Biochemist: The target is an HTH arsR-type domain-containing protein from Rickettsiaceae bacterium 4572_127: MKATTISVFKALGHKRRVQILKKISFRHQKKEKATLVFLSNELGIPRESTRFHLEELIKAKLIKKEKRKGGYVYISFERHLILDAKIALGEFLQ

The starting nanobody, numbered sequentially, is: DVQLVESGGGLVQPGGSLRLSCAASGDADSAVLMGWYRQAPGKQRELVATILLDVPTDYADSVKGRFTISRDNAKNTVYLQMNSLRPEDTAVYYCNAVRVSGGGGLYAYWGQGTLVTVSS

Computed backbone of the complex, before any changes:
Amino acid sequence: MKATTISVFKALGHKRRVQILKKISFRHQKKEKATLVFLSNELGIPRESTRFHLEELIKAKLIKKEKRKGGYVYISFERHLILDAKIALGEFLQ
Amino acid sequence: DVQLVESGGGLVQPGGSLRLSCAASGDADSAVLMGWYRQAPGKQRELVATILLDVPTDYADSVKGRFTISRDNAKNTVYLQMNSLRPEDTAVYYCNAVRVSGGGGLYAYWGQGTLVTVSS
């Protein structure tokens, strides 16, 4: 298993990070911004905890942050990393 | 733990349609991969369709164009829409989920299955 795939699974080992990823993906499909404040409010957890989870997702390269007018926005993950994760999960289930 | 309950199976004529549902409960928000597998009598279990997070990722060649996997984000429910059913689709259909633990370990969960019979 690739080292990048292991990092992806470690990042996905927390339900809050899975929830964040889904919410960022949904906002991106609607062409809307996913900010720290939005995500903190959606999850009902403090901004500092939300920031911690976002940084873990960034370390795994599942999301990126971009500076825009009014602060940072968070952008959905690379499709390539998700496909690699799918292959590893399929092998696990055999 | 993730608990999975399948429904929607039954007896249907060739050419008919069925929609299978898989309701996930427990730590279902932790499930990153969900899918449908099937097992006909005397055969090995085979993959039918998978969905990673909210993206369909695989279909067995034998069901492409006829079956569609989808996921309801609000209900933690995965569906398998089965159209143009054939006698060869007769099997017990199982829902599956994979959860990732905090240490990066993988845990697989299976439902009890729902029977689909396609016959005249």
């Amino acid at each position: 298993m690739k080292a990048t795939t292991i990092s992806v699974f470690k990042a996905l080992g927390h339900k809050r990070r899975v929830q964040i990823l889904k919410k960022i993906s949904f906002r991106h499909q609607k062409k809307e911004k996913a900010t720290l404040v939005f995500l903190s409010n959606e999850l009902g957890i403090p901004r500092e905890s939300t920031r911690f989870h976002l940084e873990e997702l960034i370390k795994a390269k599942l999301i990126k942050k971009e500076k825009r007018k009014g602060g940072y926005v968070y952008i959905s993950f690379e499709r390539h990393l998700i496909l690699d994760a799918k292959i590893a999960l399929g092998e696990f289930l055999q | 733990d993730v608990q999975l309950v399948e429904s929607g199976g039954g007896l249907v004529q060739p050419g008919g349609s069925l929609r299978l549902s898989c309701a996930a409960s427990g730590d279902a928000d932790s499930a990153v991969l969900m899918g449908w597998y099937r097992q006909a009598p005397g055969k090995q279990r085979e993959l039918v369709a998978t969905i990673l997070l909210d993206v369909p990722t695989d279909y067995a060649d034998s069901v492409k164009g006829r079956f569609t996997i989808s996921r309801d984000n609000a209900k933690n429910t995965v569906y398998l829409q089965m159209n143009s059913l054939r006698p060869e689709d007769t099997a017990v259909y199982y829902c599956n989920a994979v959860r990732v633990s905090g240490g990066g370990g993988l845990y697989a969960y299976w439902g009890q299955g729902t029977l689909v019979t396609v016959s005249s």

Structural biologist: Every structure and binding outcome here comes from prediction rather than measurement.

Biochemist: What does L106Y do? The binder's Leu106, in CDR3, rests against the target's Phe9, Leu89 and Phe92.

Structural biologist: It is a predicted loss, with no reliable binding pose. Tyrosine may be too bulky or polar for that hydrophobic patch.

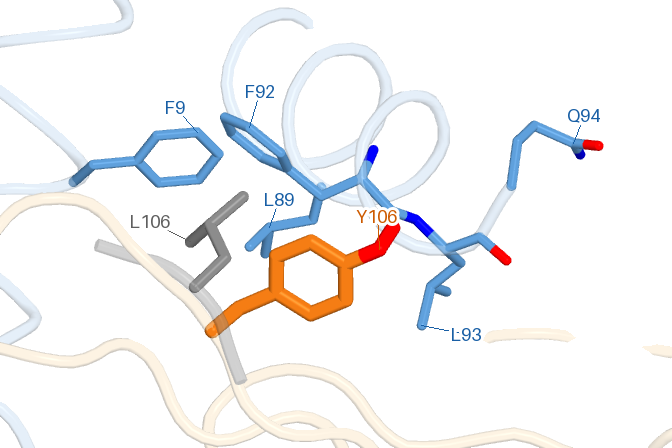
L106Y near target Phe9, Leu89 and Phe92, with the old side chain gray, the new orange and target residues blue. Only one of the repeated predictions is pictured each time, with dashes for its possible hydrogen bonds; a bond that most other predictions lack is treated as absent in the text.

Biochemist: And L52R? This CDR2 leucine contacts the target's Ile82 and Lys86.

Structural biologist: That is computed to be unfavorable, and the placement becomes uncertain. Arginine probably fits the nonpolar contact poorly and brings positive charge near the lysine.

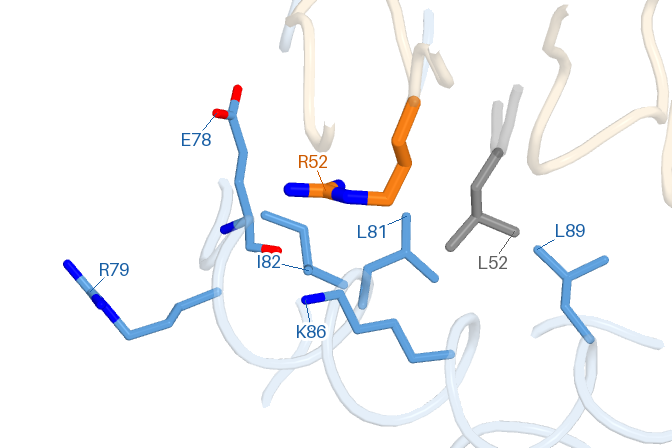
L52R near target Ile82 and Lys86.

Biochemist: Val98 in CDR3 lies against target Phe92 and Leu93. What about V98W?

Structural biologist: A predicted loss, without a convincing complex. The indole may need more room than these residues leave.

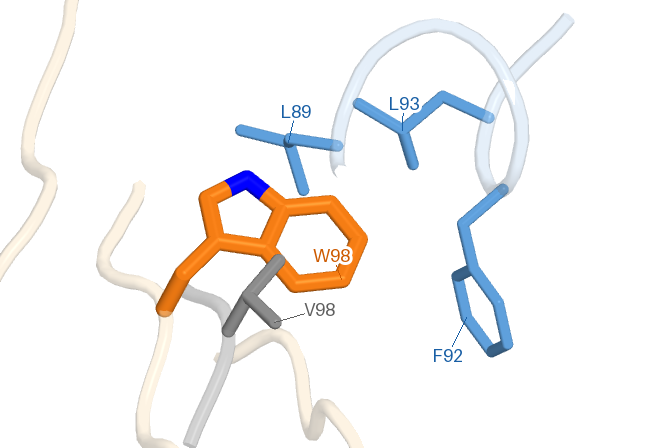
V98W near target Leu89, Phe92 and Leu93.

Biochemist: L52I+D58W changes that CDR2 leucine along with Asp58, which forms a salt bridge to target Lys86.

Structural biologist: The pair is computed to be unfavorable and yields no trustworthy pose. Removing the salt bridge, adding bulk or moving the side chain's branch point could each contribute.

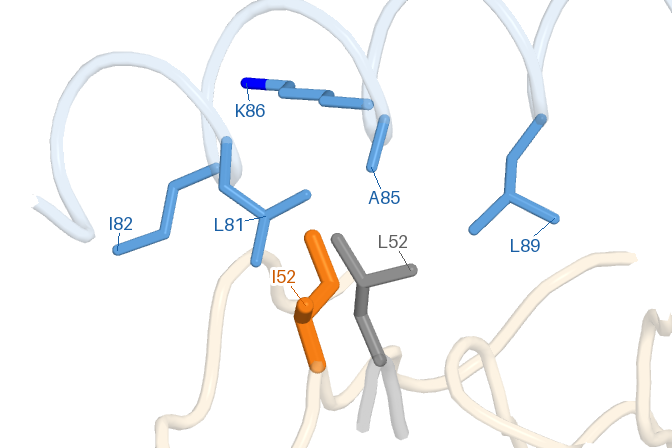
L52I near target Ile82 and Lys86.

Biochemist: How about V32T in CDR1, where valine meets the target's Leu12 and Val18?

Structural biologist: The result is a predicted loss, with the pose unresolved. Threonine has nearly valine's shape, so the likely problem is a hydroxyl among hydrocarbon side chains.

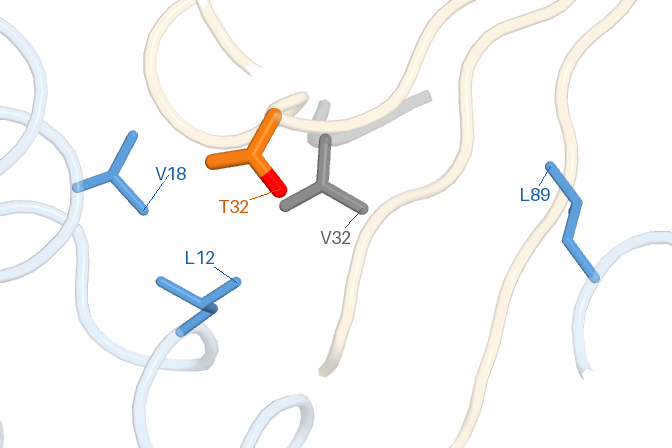
V32T near target Leu12 and Val18.

Biochemist: L53G removes a CDR2 side chain that sits against target Leu21 and Lys22.

Structural biologist: It is computed to be unfavorable, and no dependable pose emerges. Glycine presumably gives up hydrophobic packing and loosens the loop.

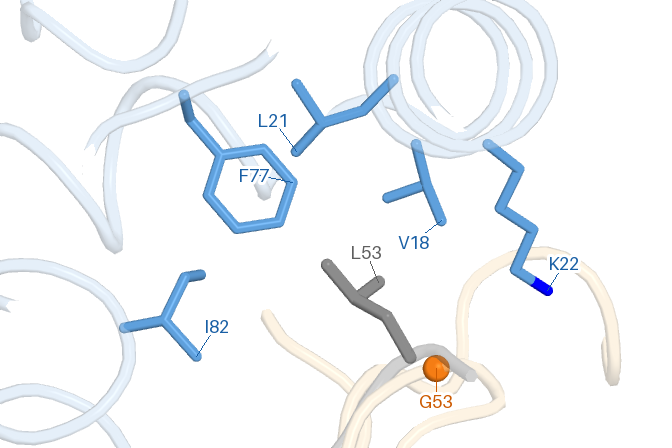
L53G laid onto the earlier design's pose, near target Leu21 and Lys22.

Biochemist: What happens with L33T? Leu33 in CDR1 touches the target's Leu89.

Structural biologist: It brings a large predicted gain and becomes the template, the design that later mutants build on and are compared with. Thr33 keeps the Leu89 contact. Binder Asp29 adds a backbone hydrogen bond to target Lys22, while binder Ser30 and Tyr37 reach Lys15 and Leu93, respectively. A smaller residue may let the surfaces settle together.

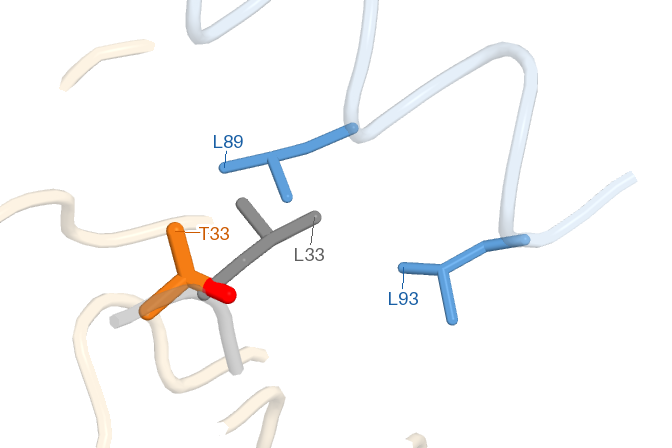
L33T near target Leu89 and Leu93.

Biochemist: In this template, Leu53 contacts target Leu21, and Val98 contacts Leu89, Phe92 and Leu93. What of L53F+V98Y?

Structural biologist: A large predicted loss, with no credible pose. Either ring could crowd the interface. That would fit V98W, but this mutant cannot separate the mutations.

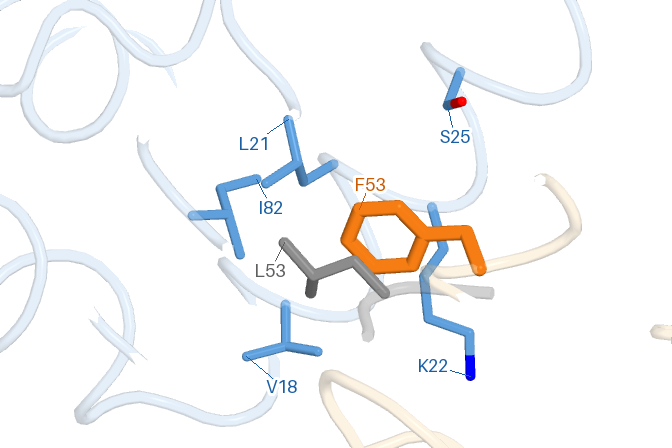
L53F near target Leu21 and Lys22.

Biochemist: And P56F? This CDR2 proline makes no consistent target contact.

Structural biologist: This mutation is computed to be strongly favorable, so it joins the template. Phe56 lies against target Ile82, while binder Asp54 gains a salt bridge to Lys22 and binder Val55 meets Ser25. Binder Leu52 leaves Ile82, and Thr57 loses a backbone hydrogen bond to target Lys86. The ring probably covers exposed hydrophobic surface, and removing proline may also let the loop rearrange.

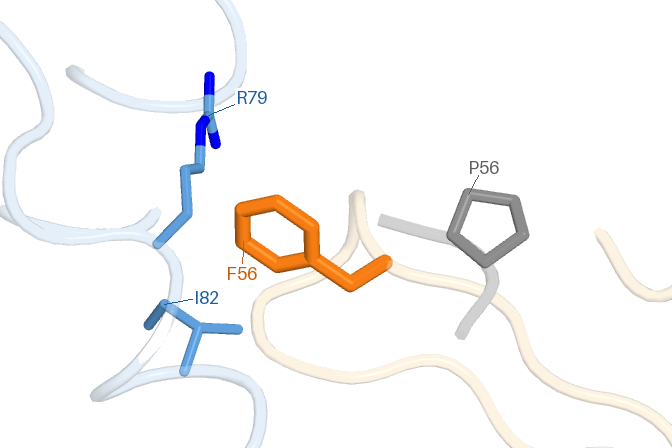
P56F near target Arg79 and Ile82.

Biochemist: T33N+G102S alters Thr33, against target Leu89, and CDR3's Gly102, whose backbone hydrogen-bonds to that of target Gly13.

Structural biologist: Together they give a predicted gain, and both enter the template. Asn33 retains Leu89, Ser102 only grazes Gly13, and binder Val32 and Leu106 lose contact with Leu89. The contacts don't explain the improvement, and neither mutation can be credited alone.

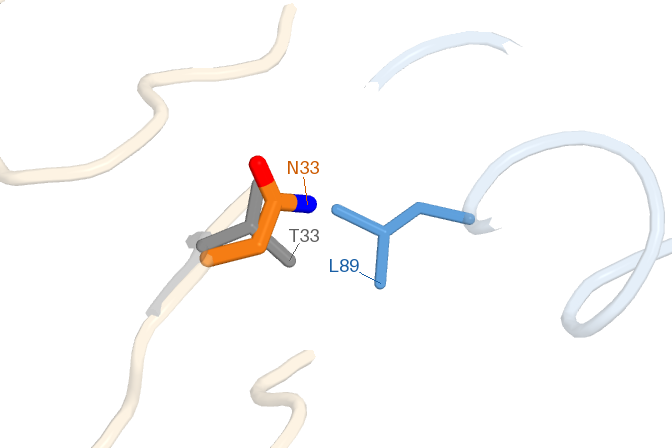
T33N beside target Leu89.

Biochemist: What about S101L+G104E in CDR3? Ser101 brushes target Gly13, and Gly104 skims Phe9 and Lys10.

Structural biologist: The combination is computed to be strongly unfavorable. Neither new side chain finds a lasting contact. The loop's shape may be disturbed, though which mutation matters is unclear.

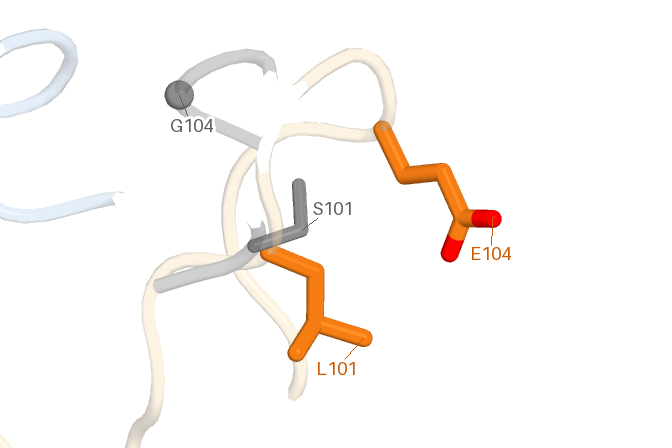
S101L+G104E, with the old binder laid onto the new pose and no target residue close enough to draw.

Biochemist: Leu52 now rests only on target Lys86. How does L52E fare?

Structural biologist: It gives a predicted loss. Glu52 hardly reaches the lysine, despite their opposite charges. Since arginine also fares poorly, this position probably depends on nonpolar packing against the lysine's hydrocarbon stem.

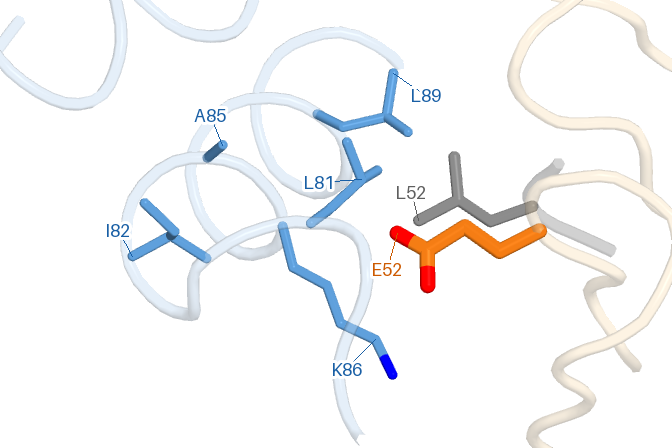
L52E near target Ile82 and Lys86.

Biochemist: And N33G, where asparagine contacts target Leu89?

Structural biologist: That is computed to be unfavorable. Gly33 has no stable contact, and binder Val98 loses target Phe92, although binder Asp29 gains packing against Gln19 and Leu106 regains Leu89. Position 33 seems to need a compact side chain, with leucine fitting less well and glycine offering too little.

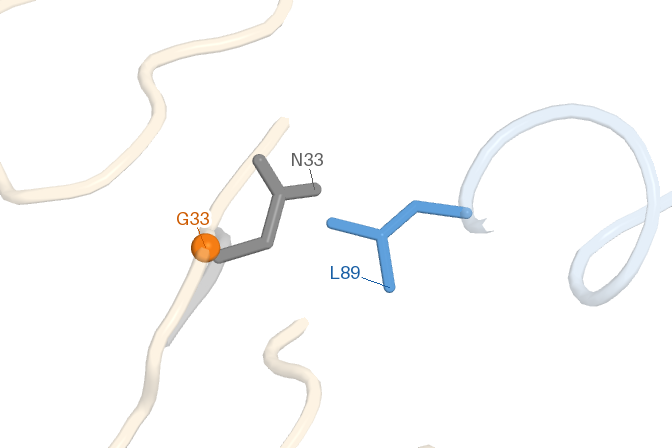
N33G beside target Leu89.

Biochemist: Ser102 makes only glancing contact with target Gly13. What does S102Y do?

Structural biologist: The prediction is essentially unchanged, so the template keeps serine. Tyr102 touches Gly13 just as lightly, suggesting that the ring stays mostly outside the interface.

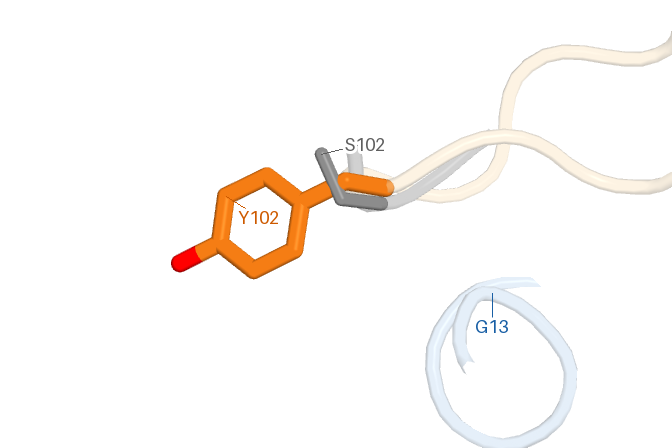
S102Y beside target Gly13.

Biochemist: How about N96D? Asn96 in CDR3 lies against target Leu93.

Structural biologist: There is a large predicted loss. The pose shifts, and Asp96 forms a salt bridge with target Lys86. Binder Ala28, Asn33 and Leu52 gain contacts, but Ser30, Val32 and Asn33 lose the target's Lys15, Leu12 and Leu89, respectively. The charge may draw the binder out of a better hydrophobic fit.

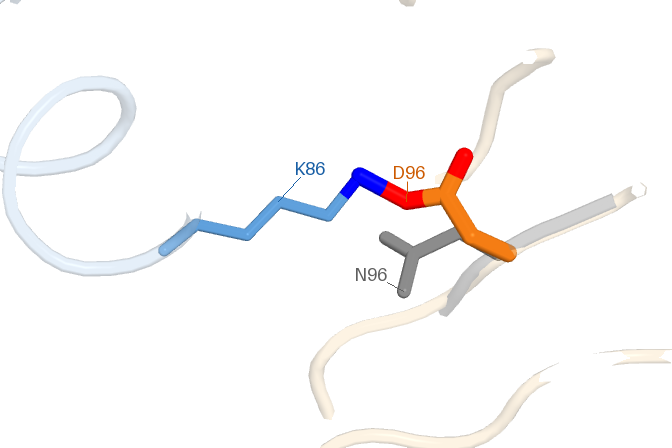
N96D near target Lys86, with the old binder laid onto the new pose.

Biochemist: What about G104P, at the glycine skimming target Phe9 and Lys10?

Structural biologist: It is computed to be unfavorable. Pro104 packs against both, and binder Ser102 gains a backbone hydrogen bond to target Gly13, so the contacts don't account for the outcome. The loop may need glycine's backbone freedom, which would also fit S101L+G104E.

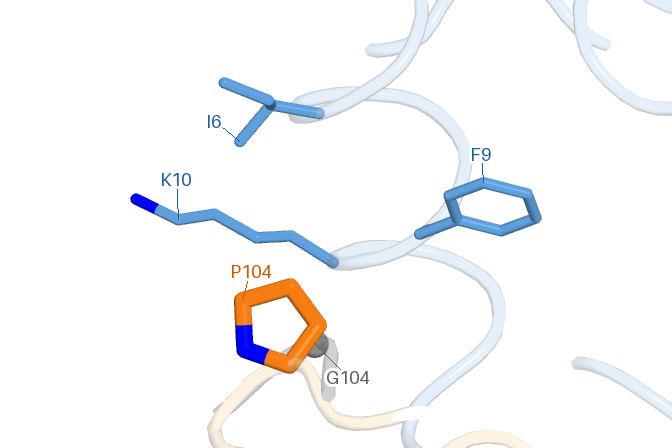
G104P near target Ile6, Phe9 and Lys10.

Biochemist: Which design comes out best overall?

Structural biologist: The template carrying L33N+P56F+G102S, with a confidently modelled interface and a large predicted gain over the start: DVQLVESGGGLVQPGGSLRLSCAASGDADSAVNMGWYRQAPGKQRELVATILLDVFTDYADSVKGRFTISRDNAKNTVYLQMNSLRPEDTAVYYCNAVRVSSGGGLYAYWGQGTLVTVSS

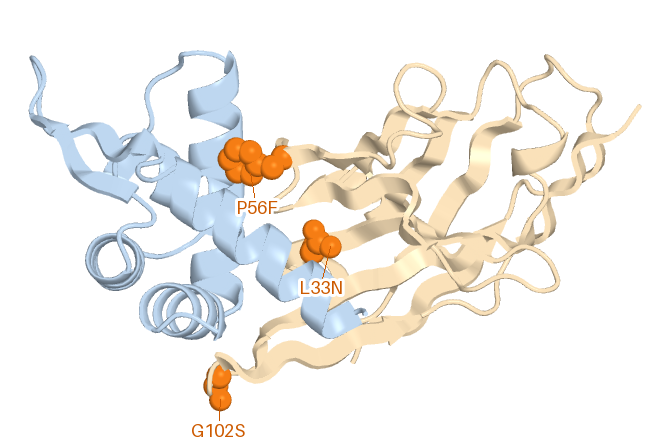
The final complex, with the target pale blue, the binder pale orange and side chains that differ from the start as orange spheres.

Biochemist: So what does this target want from a binder?

Structural biologist: The predictions favor closely fitted nonpolar side chains against its helices. Binder Val98, Val100 and Leu106 cover the patch around Phe9 and Phe92, Val32 meets Leu12 and Val18, Leu53 meets Leu21 and Lys22, and Leu52 rests on Lys86. They also favor a compact side chain, such as asparagine or threonine, at binder position 33 against Leu89, phenylalanine at 56 against Ile82, and neutral asparagine at 96 against Leu93. Binder Asp29 and Asp54 supply polar contacts to target Gln19 and Lys22, and position 102 appears tolerant.

The predictions argue against large aromatics at binder positions 98 and 106, a hydroxyl at 32, charge at 52 or 96, glycine at 33 or 53, and proline at 104. An added salt bridge or contact does not by itself improve predicted binding; the overall fit seems to matter more.